# Mutations in a minibinder against bacterial 2-oxo-4-hydroxy-4-carboxy-5-ureidoimidazoline decarboxylase

Target sequence: MDVQTLNECDRSEFVRVLGEIFEHSPWVAKGVVDDRPFAARADLHGAMVAVVRRADPEAHLTLIRAHPDLGARVRLSTSSTAEQASAGLDQMPEAEFRRFHDLNSRYRERFAFPFIIAVRDTTHAGILEAFERRLGNNRDEEIRTALEQIERIAEIRLEQLLPAIALA

Starting binder sequence: NSDEERERFMKRIMNALWRRLKRMEERAEEDPSYWENKEIKDRYTDKLEELFGLYKEYFDWKEELEQQ

Folding the sequences together gives this model.
């Protein structure tokens, strides 16, 4: 699918296709449907980001809380994961998963919303470092940071929905 | 007992995922273009999310046991 298809479709189809780009927040897609036509994917994303940024603080918290926690979308396959586990008998660094538990618990206690990060942009160490850095934010700064990650996740979702090159 | 079996099973899975992620990261340090392969990047991202999801499940489960 491409941006021109979205420019030409009816309003209900536009919202159906784009309504989950921001998690459970079809109001973002509704907020940009009348800004058509969009010249490129980046213009569509930028318009959606502007809708989010203009929204009131209650809408921001609702959006953040609607977003899945780190790791919440993934269900482990018992058979595939078990085969991999039998191969990995070496000690795992206990300190790292205890550090995650401490950081995540402190984050949830401090901010009362999920830790949101665009996992595609980072690594294992990068996630833990981001936890430590973001625990130093005040609430307003952390809400801004969470929204920026949501906007980046939306950009990644749009790239997957509207690829630059059609695959055979 | 079943609690000990579950704990060993979860720790083995976490260890396997962690080791796989570290191997992929080492490959990317040797060849930064490694991440340009979409299938590799998708697999790394999926395994990273799986590991952090399992971290959460493990500690939630351990907390429940300690309250018994």
């Amino acid at each position: 699918m491409d941006v021109q298809t979205l420019n030409e479709c009816d309003r209900s189809e536009f919202v159906r296709v784009l309504g989950e780009i921001f998690e459970h927040s079809p109001w973002v897609a509704k907020g940009v449907v009348d800004d058509r036509p969009f010249a490129a994917r980046a213009d569509l994303h930028g318009a959606m980001v502007a809708v989010v940024r203009r929204a009131d603080p209650e809408a921001h918290l609702t959006l953040i809380r609607a977003h899945p926690d780190l790791g919440a979308r993934v269900r482990l396959s018992t058979s595939s994961t078990a085969e991999q586990a039998s191969a990995g008998l070496d000690q795992m660094p206990e300190a790292e998963f205890r550090r995650f538990h401490d950081l995540n618990s402190r984050y949830r206690e401090r901010f009362a919303f999920p830790f949101i990060i665009a996992v595609r942009d980072t690594t294992h160490a990068g996630i833990l470092e981001a936890f430590e850095r973001r625990l130093g934010n005040n609430r307003d700064e952390e809400i801004r940071t969470a929204l920026e990650q949501i906007e980046r996740i939306a950009e990644i979702r749009l790239e997957q929905l509207l690829p630059a090159i059609a695959l055979a | 007992n079943s609690d000990e079996e579950r704990e060993r099973f979860m720790k083995r899975i976490m260890n396997a995922l962690w080791r796989r992620l570290k191997r992929m990261e080492e490959r990317a340090e040797e060849d930064p273009s490694y991440w340009e392969n979409k299938e590799i990047k998708d697999r790394y991202t999926d395994k990273l999310e799986e590991l952090f999801g399992l971290y959460k499940e493990y500690f939630d489960w351990k907390e429940e046991l300690e309250q018994q």

All structures and binding effects described here come from computation rather than experiment.

## Arg20Val, Leu48Arg and Tyr58Leu

The first candidate combines Arg20Val, Leu48Arg and Tyr58Leu on the starting binder, which serves as the parent. Predicted affinity falls sharply, and no reliable bound arrangement emerges. In the parent, Arg20 has no persistent target contact, Leu48 lies against target Val119, Thr123, His124 and Ile127, and Tyr58 rests on target Phe97. Putting a charge into the largely nonpolar site around Leu48 is plausibly costly, but the three effects cannot be separated. The parent is retained.

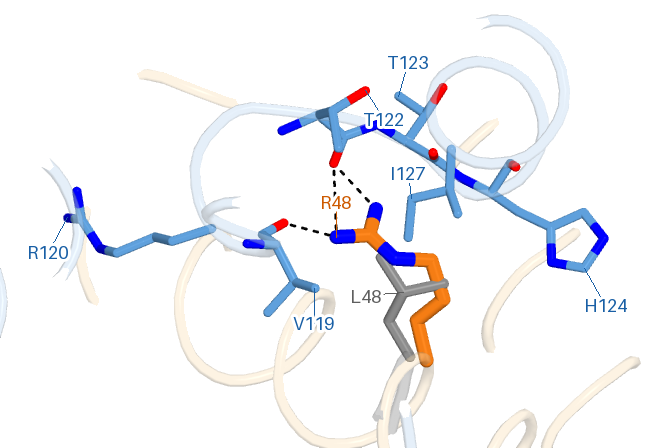
Binder mutation Leu48Arg near target Val119, Thr123, His124 and Ile127, with the old side chain in gray, the new one in orange and target residues in blue. Throughout, dashed lines are the polar contacts of just the one model drawn; a bond that most other predictions lack is treated as absent in the text.

## Leu48Ile

With Leu48Ile alone, predicted affinity falls. Isoleucine, in binder helix 3, keeps the contacts with target Val119 and Thr123 but no longer reaches His124 or Ile127. Binder Tyr55 also loses its packing against target His124, while binder Glu50 gains hydrogen bonds to target Ser79 and the Ser80 backbone. Leucine branches farther from the backbone than isoleucine and probably fills this site better. Leu48 stays.

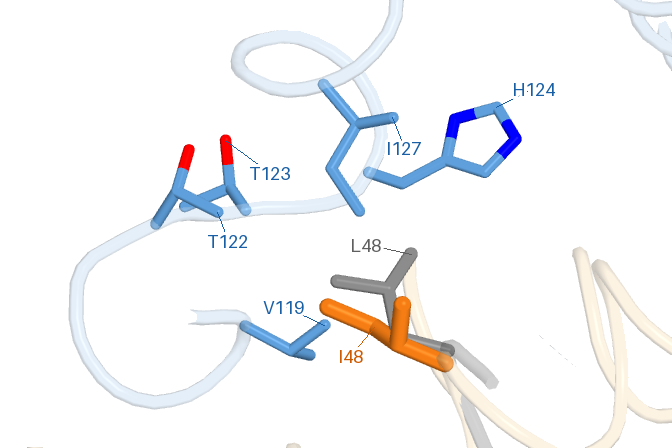
Binder mutation Leu48Ile beside target Val119, Thr123, His124 and Ile127.

## Ile13Trp

Ile13Trp leaves predicted affinity essentially unchanged. Ile13, in binder helix 1, only grazes target Leu76 and Thr81, whereas the larger tryptophan lies against both. Added nonpolar contact seems to be worth little at this spot, and the mutation is not carried forward.

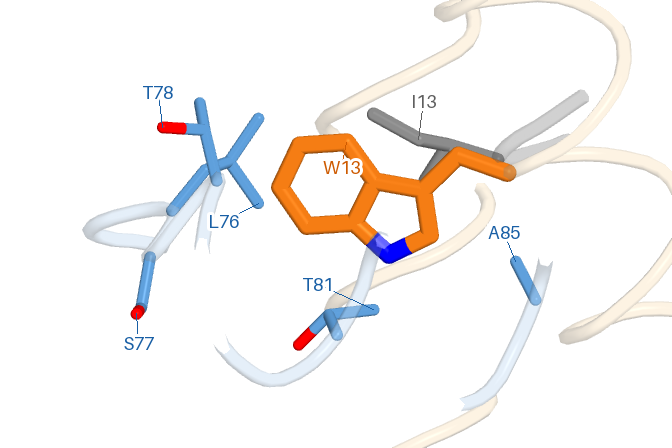
Binder mutation Ile13Trp with target Leu76, Thr78, Thr81 and Ala85.

## Arg20Ile

Arg20Ile causes a large fall in predicted affinity, and the candidate cannot be placed on the target with confidence. Arg20, in helix 1, makes no lasting target contact, so the contacts do not explain the loss. Isoleucine, like the valine tried earlier, is uncharged and β-branched, and either may disturb the binder's helix or its exposed surface. The first candidate's result therefore need not stem from Leu48Arg alone. The parent keeps Arg20.

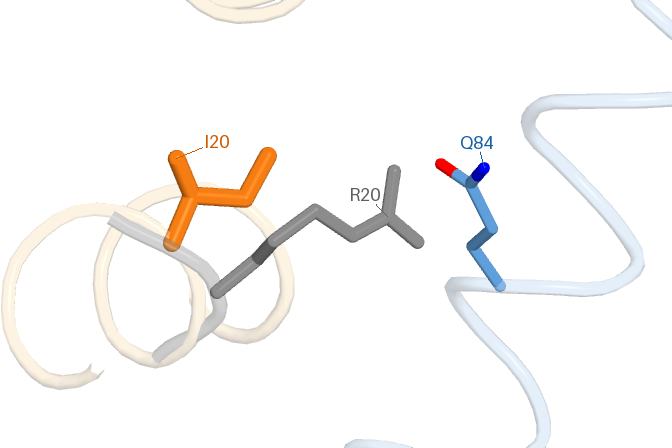
Binder mutation Arg20Ile near target Gln84, with the variant superimposed on the parent's pose.

## Ile13Arg

Predicted affinity rises with Ile13Arg. The light touch of isoleucine on target Leu76 and Thr81 gives way to firmer packing on Thr81 alone. Tryptophan packs on both without benefit, so contact area is an unlikely explanation. A flexible chain with a polar tip may better suit this stretch of the target, which is rich in serine and threonine. This candidate becomes the parent.

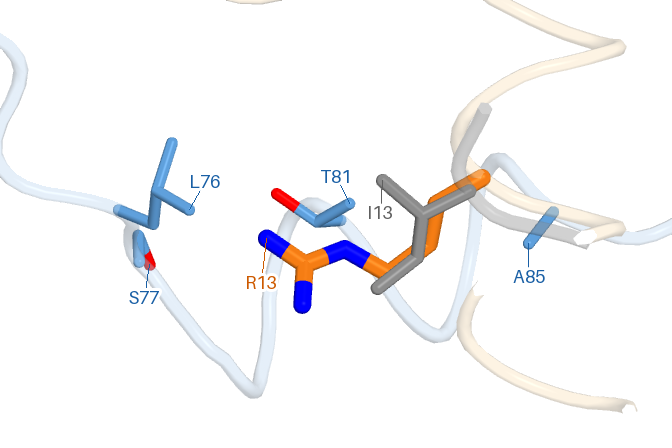
Binder mutation Ile13Arg with target Leu76, Ser77, Thr81 and Ala85.

## Trp18Tyr

Trp18Tyr raises predicted affinity. Tyrosine, in helix 1, preserves the packing of tryptophan on target Pro93 and His124, and it also packs against and hydrogen-bonds to target Glu96. The ring thus appears to cover the same surface while its hydroxyl finds an acidic partner. Nearby, binder Tyr55 gains contact with target Pro93 and binder Tyr58 with target Met92, although binder Arg12 leaves target Ala85 and binder Met14 leaves target Phe97. Tyr18 joins Arg13 in the parent.

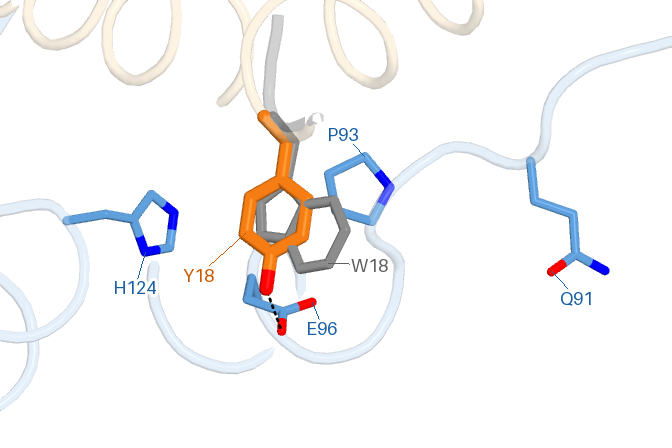
Binder mutation Trp18Tyr among target Gln91, Pro93, Glu96 and His124.

## Asn1Ser, Tyr44His and Thr45Val

When Asn1Ser, Tyr44His and Thr45Val are made together, predicted affinity rises. Binder position 1 has no regular target contact in either form. In helix 3, Tyr44 packs on target Thr123 and hydrogen-bonds to the His124 backbone, whereas His44 only brushes target Thr122 and Thr123. Binder Glu25 takes over both former contacts of the tyrosine, and binder Glu49 gains a hydrogen bond to the target Gly71 backbone.

Val45 lies on target Val119 and Arg120 as threonine did, with a methyl in place of the hydroxyl, which may suit their aliphatic surfaces. No single mutation can be credited, and all three pass into the new parent.

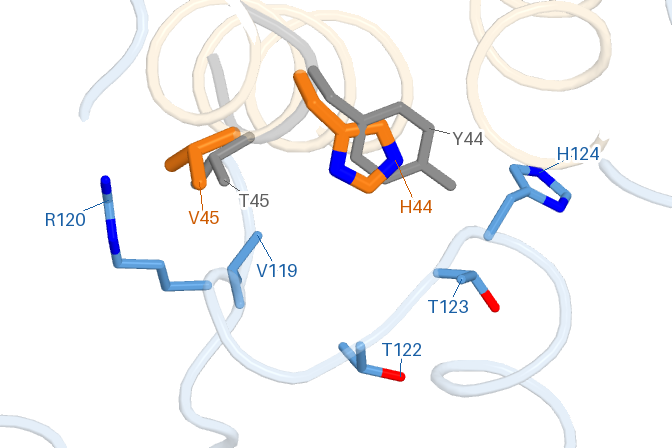
Binder mutations Thr45Val and Tyr44His beside target Val119, Arg120, Thr122, Thr123 and His124.

## Phe9Met, Asn15Leu and Trp35Phe

The combination of Phe9Met, Asn15Leu and Trp35Phe lowers predicted affinity steeply. In helix 1, Met9 gives up the packing of phenylalanine on target Thr78 and Thr81, and Leu15 meets target Ala85 and Met92 in place of Gln91. Binder position 35, in helix 2, has no stable target contact before or after. Binder Tyr55 loses target Pro93 and Glu96, and binder Tyr58 loses target Met92. These changes suggest a shifted interface, although they do not identify the mutation responsible. None of the three is kept.

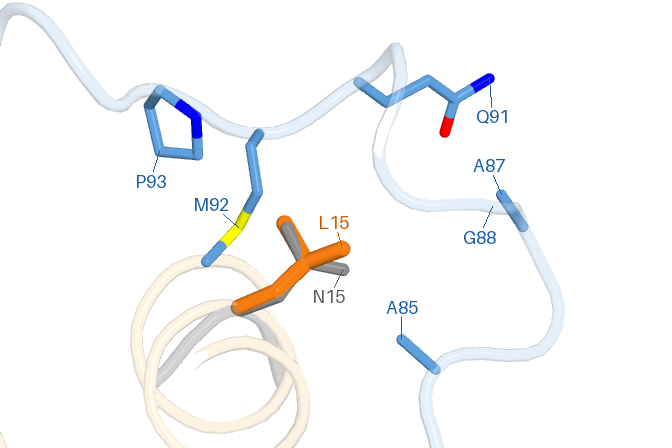
Binder mutation Asn15Leu with target Ala85, Gln91, Met92 and Pro93.

## Asn15Tyr, Tyr18Phe and Arg19Met

Predicted affinity falls a long way with Asn15Tyr, Tyr18Phe and Arg19Met, all in helix 1. Tyr15 exchanges target Gln91 for Leu89, Met92 and Pro93. Phe18 still lies against target Glu96 and His124, but it trades Pro93 for Met92 and lacks the hydroxyl needed to bond with Glu96. Met19 loses the marginal contact of arginine with target Ala87. The missing hydrogen bond may contribute, as may crowding by the larger residue at position 15, but neither is tested separately. The parent is unchanged.

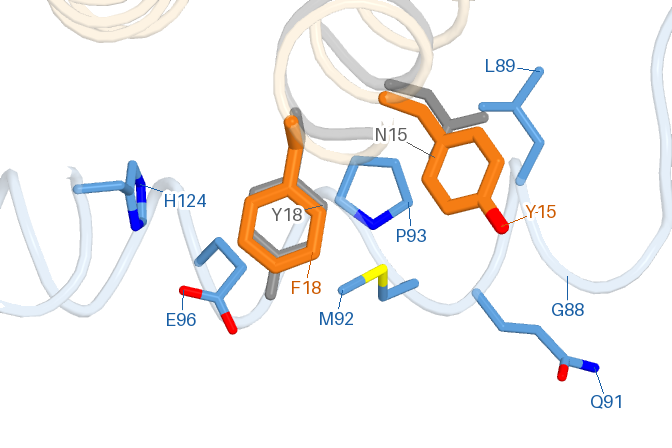
Binder mutations Asn15Tyr and Tyr18Phe with target Leu89, Gln91, Met92, Pro93, Glu96 and His124.

## Phe9Met

On its own, Phe9Met lowers predicted affinity, though less than it does together with Asn15Leu and Trp35Phe. The packing on target Thr78 and Thr81 again disappears. Binder Tyr18 also loses its hydrogen bond to target Glu96, and binder Lys56 comes close to the similarly charged target Arg108. The rigid phenyl ring may steady the start of helix 1 in a way that flexible methionine cannot. Phe9 is retained.

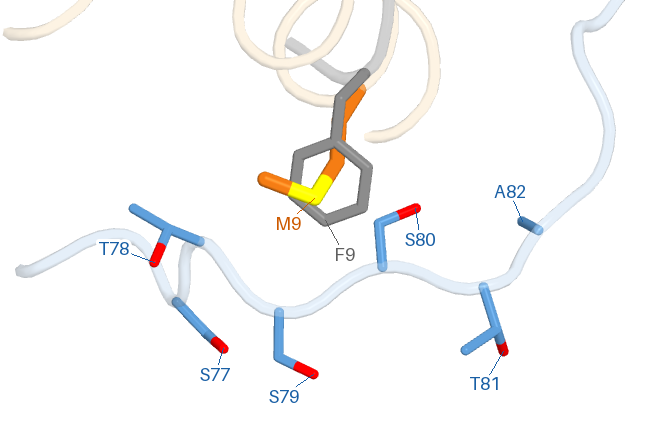
Binder mutation Phe9Met beside target Thr78, Ser80, Thr81 and Ala82.

## Lys56Glu

The charge reversal Lys56Glu brings a fall in predicted affinity. Lys56, in helix 3, only skims target Asp69 and Phe100, while glutamate packs on Phe100 and hydrogen-bonds to target Asn104. Binder Tyr55 loses contact with target Glu96. Lysine forms a salt bridge with target Asp69 in the starting design, so a negative charge near that aspartate may outweigh the new contacts. The mutation is dropped.

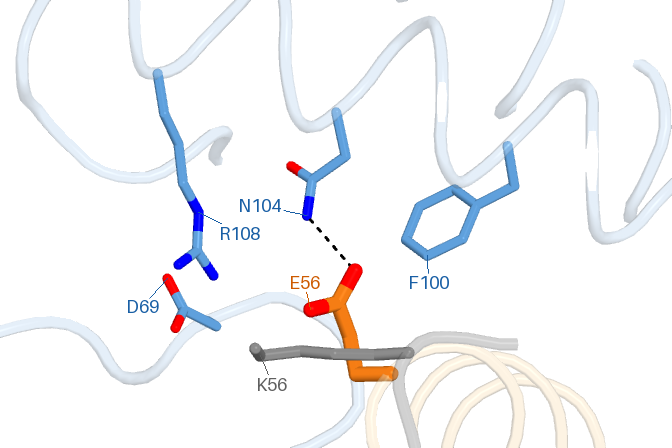
Binder mutation Lys56Glu with target Asp69, Phe100, Asn104 and Arg108.

## Tyr55Trp

A large fall in predicted affinity follows Tyr55Trp. In the parent, Tyr55 extends from helix 3 to target Pro93, Glu96, Phe97, Phe100 and His124, and hydrogen-bonds to His124. Tryptophan reaches target Leu128 but loses Pro93 and His124, including the hydrogen bond. Binder Tyr18 also loses its bond to target Glu96, and binder Tyr58 lifts away from target Met92 and Phe97. The larger ring probably both misses the polar partner and displaces its neighbors. The parent keeps Tyr55.

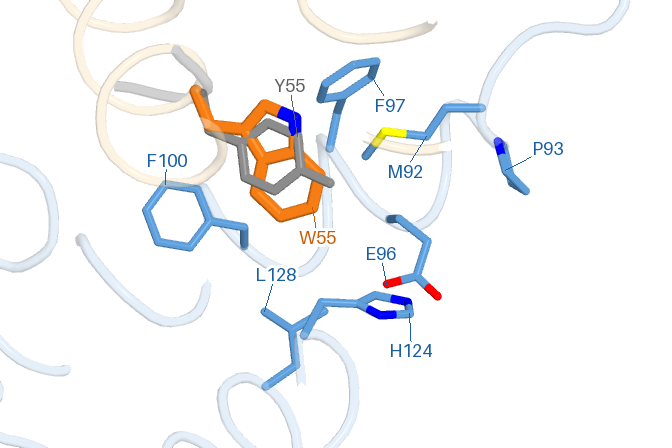
Binder mutation Tyr55Trp among target Pro93, Glu96, Phe97, Phe100, His124 and Leu128.

## Glu49Gln

Predicted affinity holds about level with Glu49Gln. Both side chains, in helix 3, pack on target Val119 and hydrogen-bond to the target Gly71 backbone, which suggests that length and polarity matter more here than charge. Elsewhere, binder Lys56 gains a salt bridge to target Asp69, while binder Leu54 loses target Leu76. With no clear net gain, Glu49 remains.

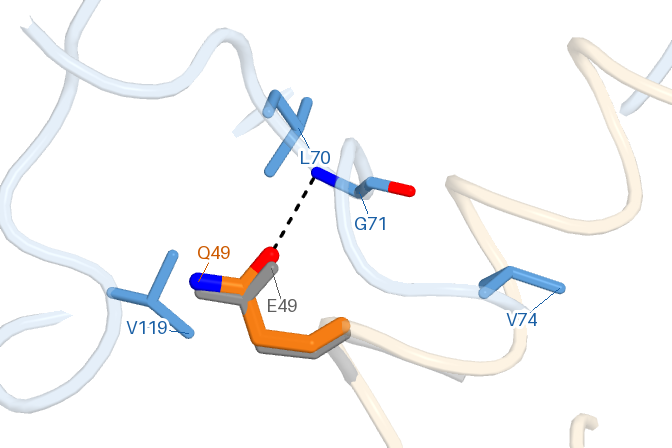
Binder mutation Glu49Gln with target Leu70, Gly71, Val74 and Val119.

## Val45Asp

Val45Asp reduces predicted affinity. Aspartate keeps the contacts of valine with target Val119 and Arg120 and adds a salt bridge to Arg120, but binder Tyr55 loses its packing on target His124. The new ion pair may not repay the cost of stripping water from a carboxylate beside Val119, especially as binder Asp42 already pairs with the same arginine. Val45 stays.

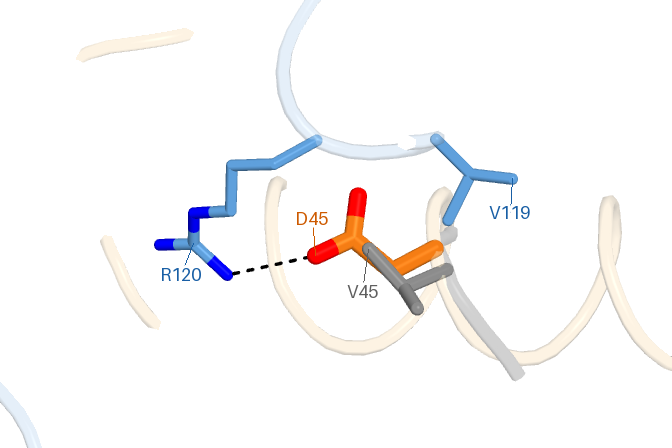
Binder mutation Val45Asp against target Val119 and Arg120.

## Arg8Trp, Phe9Tyr and Glu25Ile

Together, Arg8Trp, Phe9Tyr and Glu25Ile send predicted affinity sharply down. Trp8 loses the contact of arginine with target Asp90. Tyr9 leaves target Thr78 and Thr81 and makes only glancing contact with Ser80 and Ala82. Ile25 still packs on target Thr123, but its side chain cannot hydrogen-bond to the His124 backbone. Each mutation removes an interaction along helix 1, and their individual shares are unknown. The candidate is set aside.

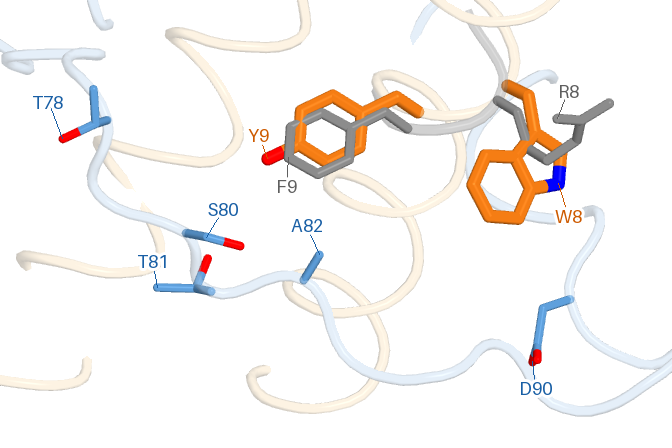
Binder mutations Phe9Tyr and Arg8Trp with target Thr78, Ser80, Thr81, Ala82 and Asp90.

## Leu54Gln

Under Leu54Gln, predicted affinity falls. Leu54, in helix 3, sits against target Leu76, which glutamine scarcely reaches. Binder Lys11 and Met14 also move from target Met92 to Phe97, and Lys11 gains a salt bridge to target Glu94. A polar amide is likely a poor substitute in a leucine-to-leucine contact, so the parent retains Leu54.

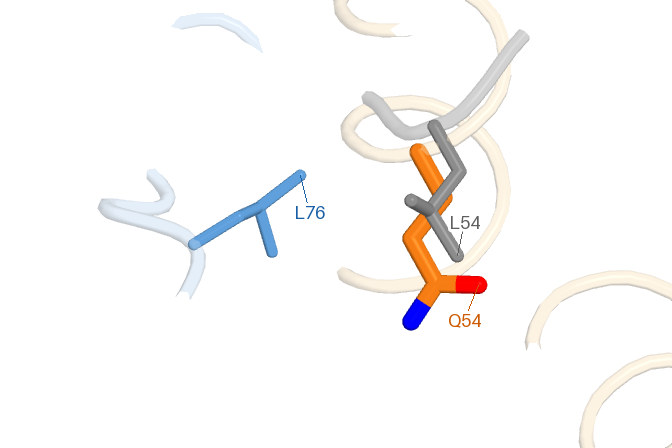
Binder mutation Leu54Gln beside target Leu76.

## Tyr55Phe

Tyr55Phe removes only a hydroxyl, yet predicted affinity falls steeply. Phenylalanine keeps target Phe97 and Phe100 and gains Met92, but loses Pro93, Glu96 and His124, along with the hydrogen bond to His124. Binder Tyr18 again loses its bond to target Glu96. Both a larger and a smaller ring give this result, which suggests that the hydroxyl fixes the ring's position and helps organize the surrounding contacts. The mutation is not adopted.

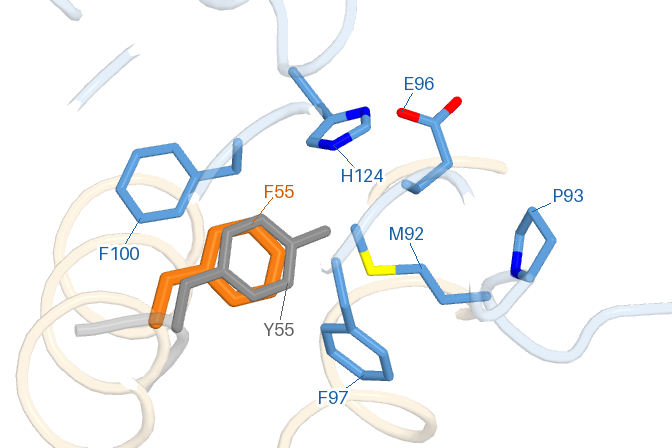
Binder mutation Tyr55Phe among target Met92, Pro93, Glu96, Phe97, Phe100 and His124.

## Resulting design

The best design carries Asn1Ser, Ile13Arg, Trp18Tyr, Tyr44His and Thr45Val. Its predicted affinity is far above that of the starting binder, and its interface is modelled with confidence.

Best binder sequence: SSDEERERFMKRRMNALYRRLKRMEERAEEDPSYWENKEIKDRHVDKLEELFGLYKEYFDWKEELEQQ

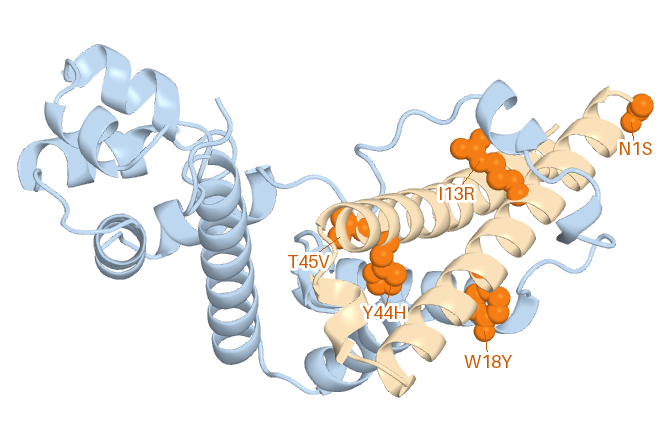
The whole complex, with the target in pale blue, the binder in pale orange and side chains that differ from the start as orange spheres.

## What the predictions favor against this target

The predictions favor a nonpolar core on binder helix 3, facing target Phe97, Phe100, Val119, His124 and Ile127. Tyr55 appears to need both its ring and its hydroxyl, and position 48 prefers leucine to isoleucine. Leu54 covers target Leu76, and an uncharged residue such as Val45 suits target Val119. Binder Phe52, Tyr58 and Phe59 complete this face, though none is varied alone.

On helix 1, the favored residues are phenylalanine at position 9, against target Thr78 and Thr81, and tyrosine at 18, bonded to target Glu96. Position 13 favors arginine, which hydrogen-bonds to target Ser80 in the best design. Around the core, binder Arg12 pairs with target Asp90 and binder Asp42 with target Arg120, while binder Glu25 and Glu49 bond to the target backbone. Glutamine serves about equally well at position 49.

The predictions argue against acidic residues at binder positions 45 and 56, a polar replacement for Leu54, other aromatic rings at 55, and a β-branched nonpolar residue at 20, even though that position makes no sustained target contact. An added salt bridge or a larger contact surface does not by itself raise predicted affinity, particularly when existing contacts are disturbed.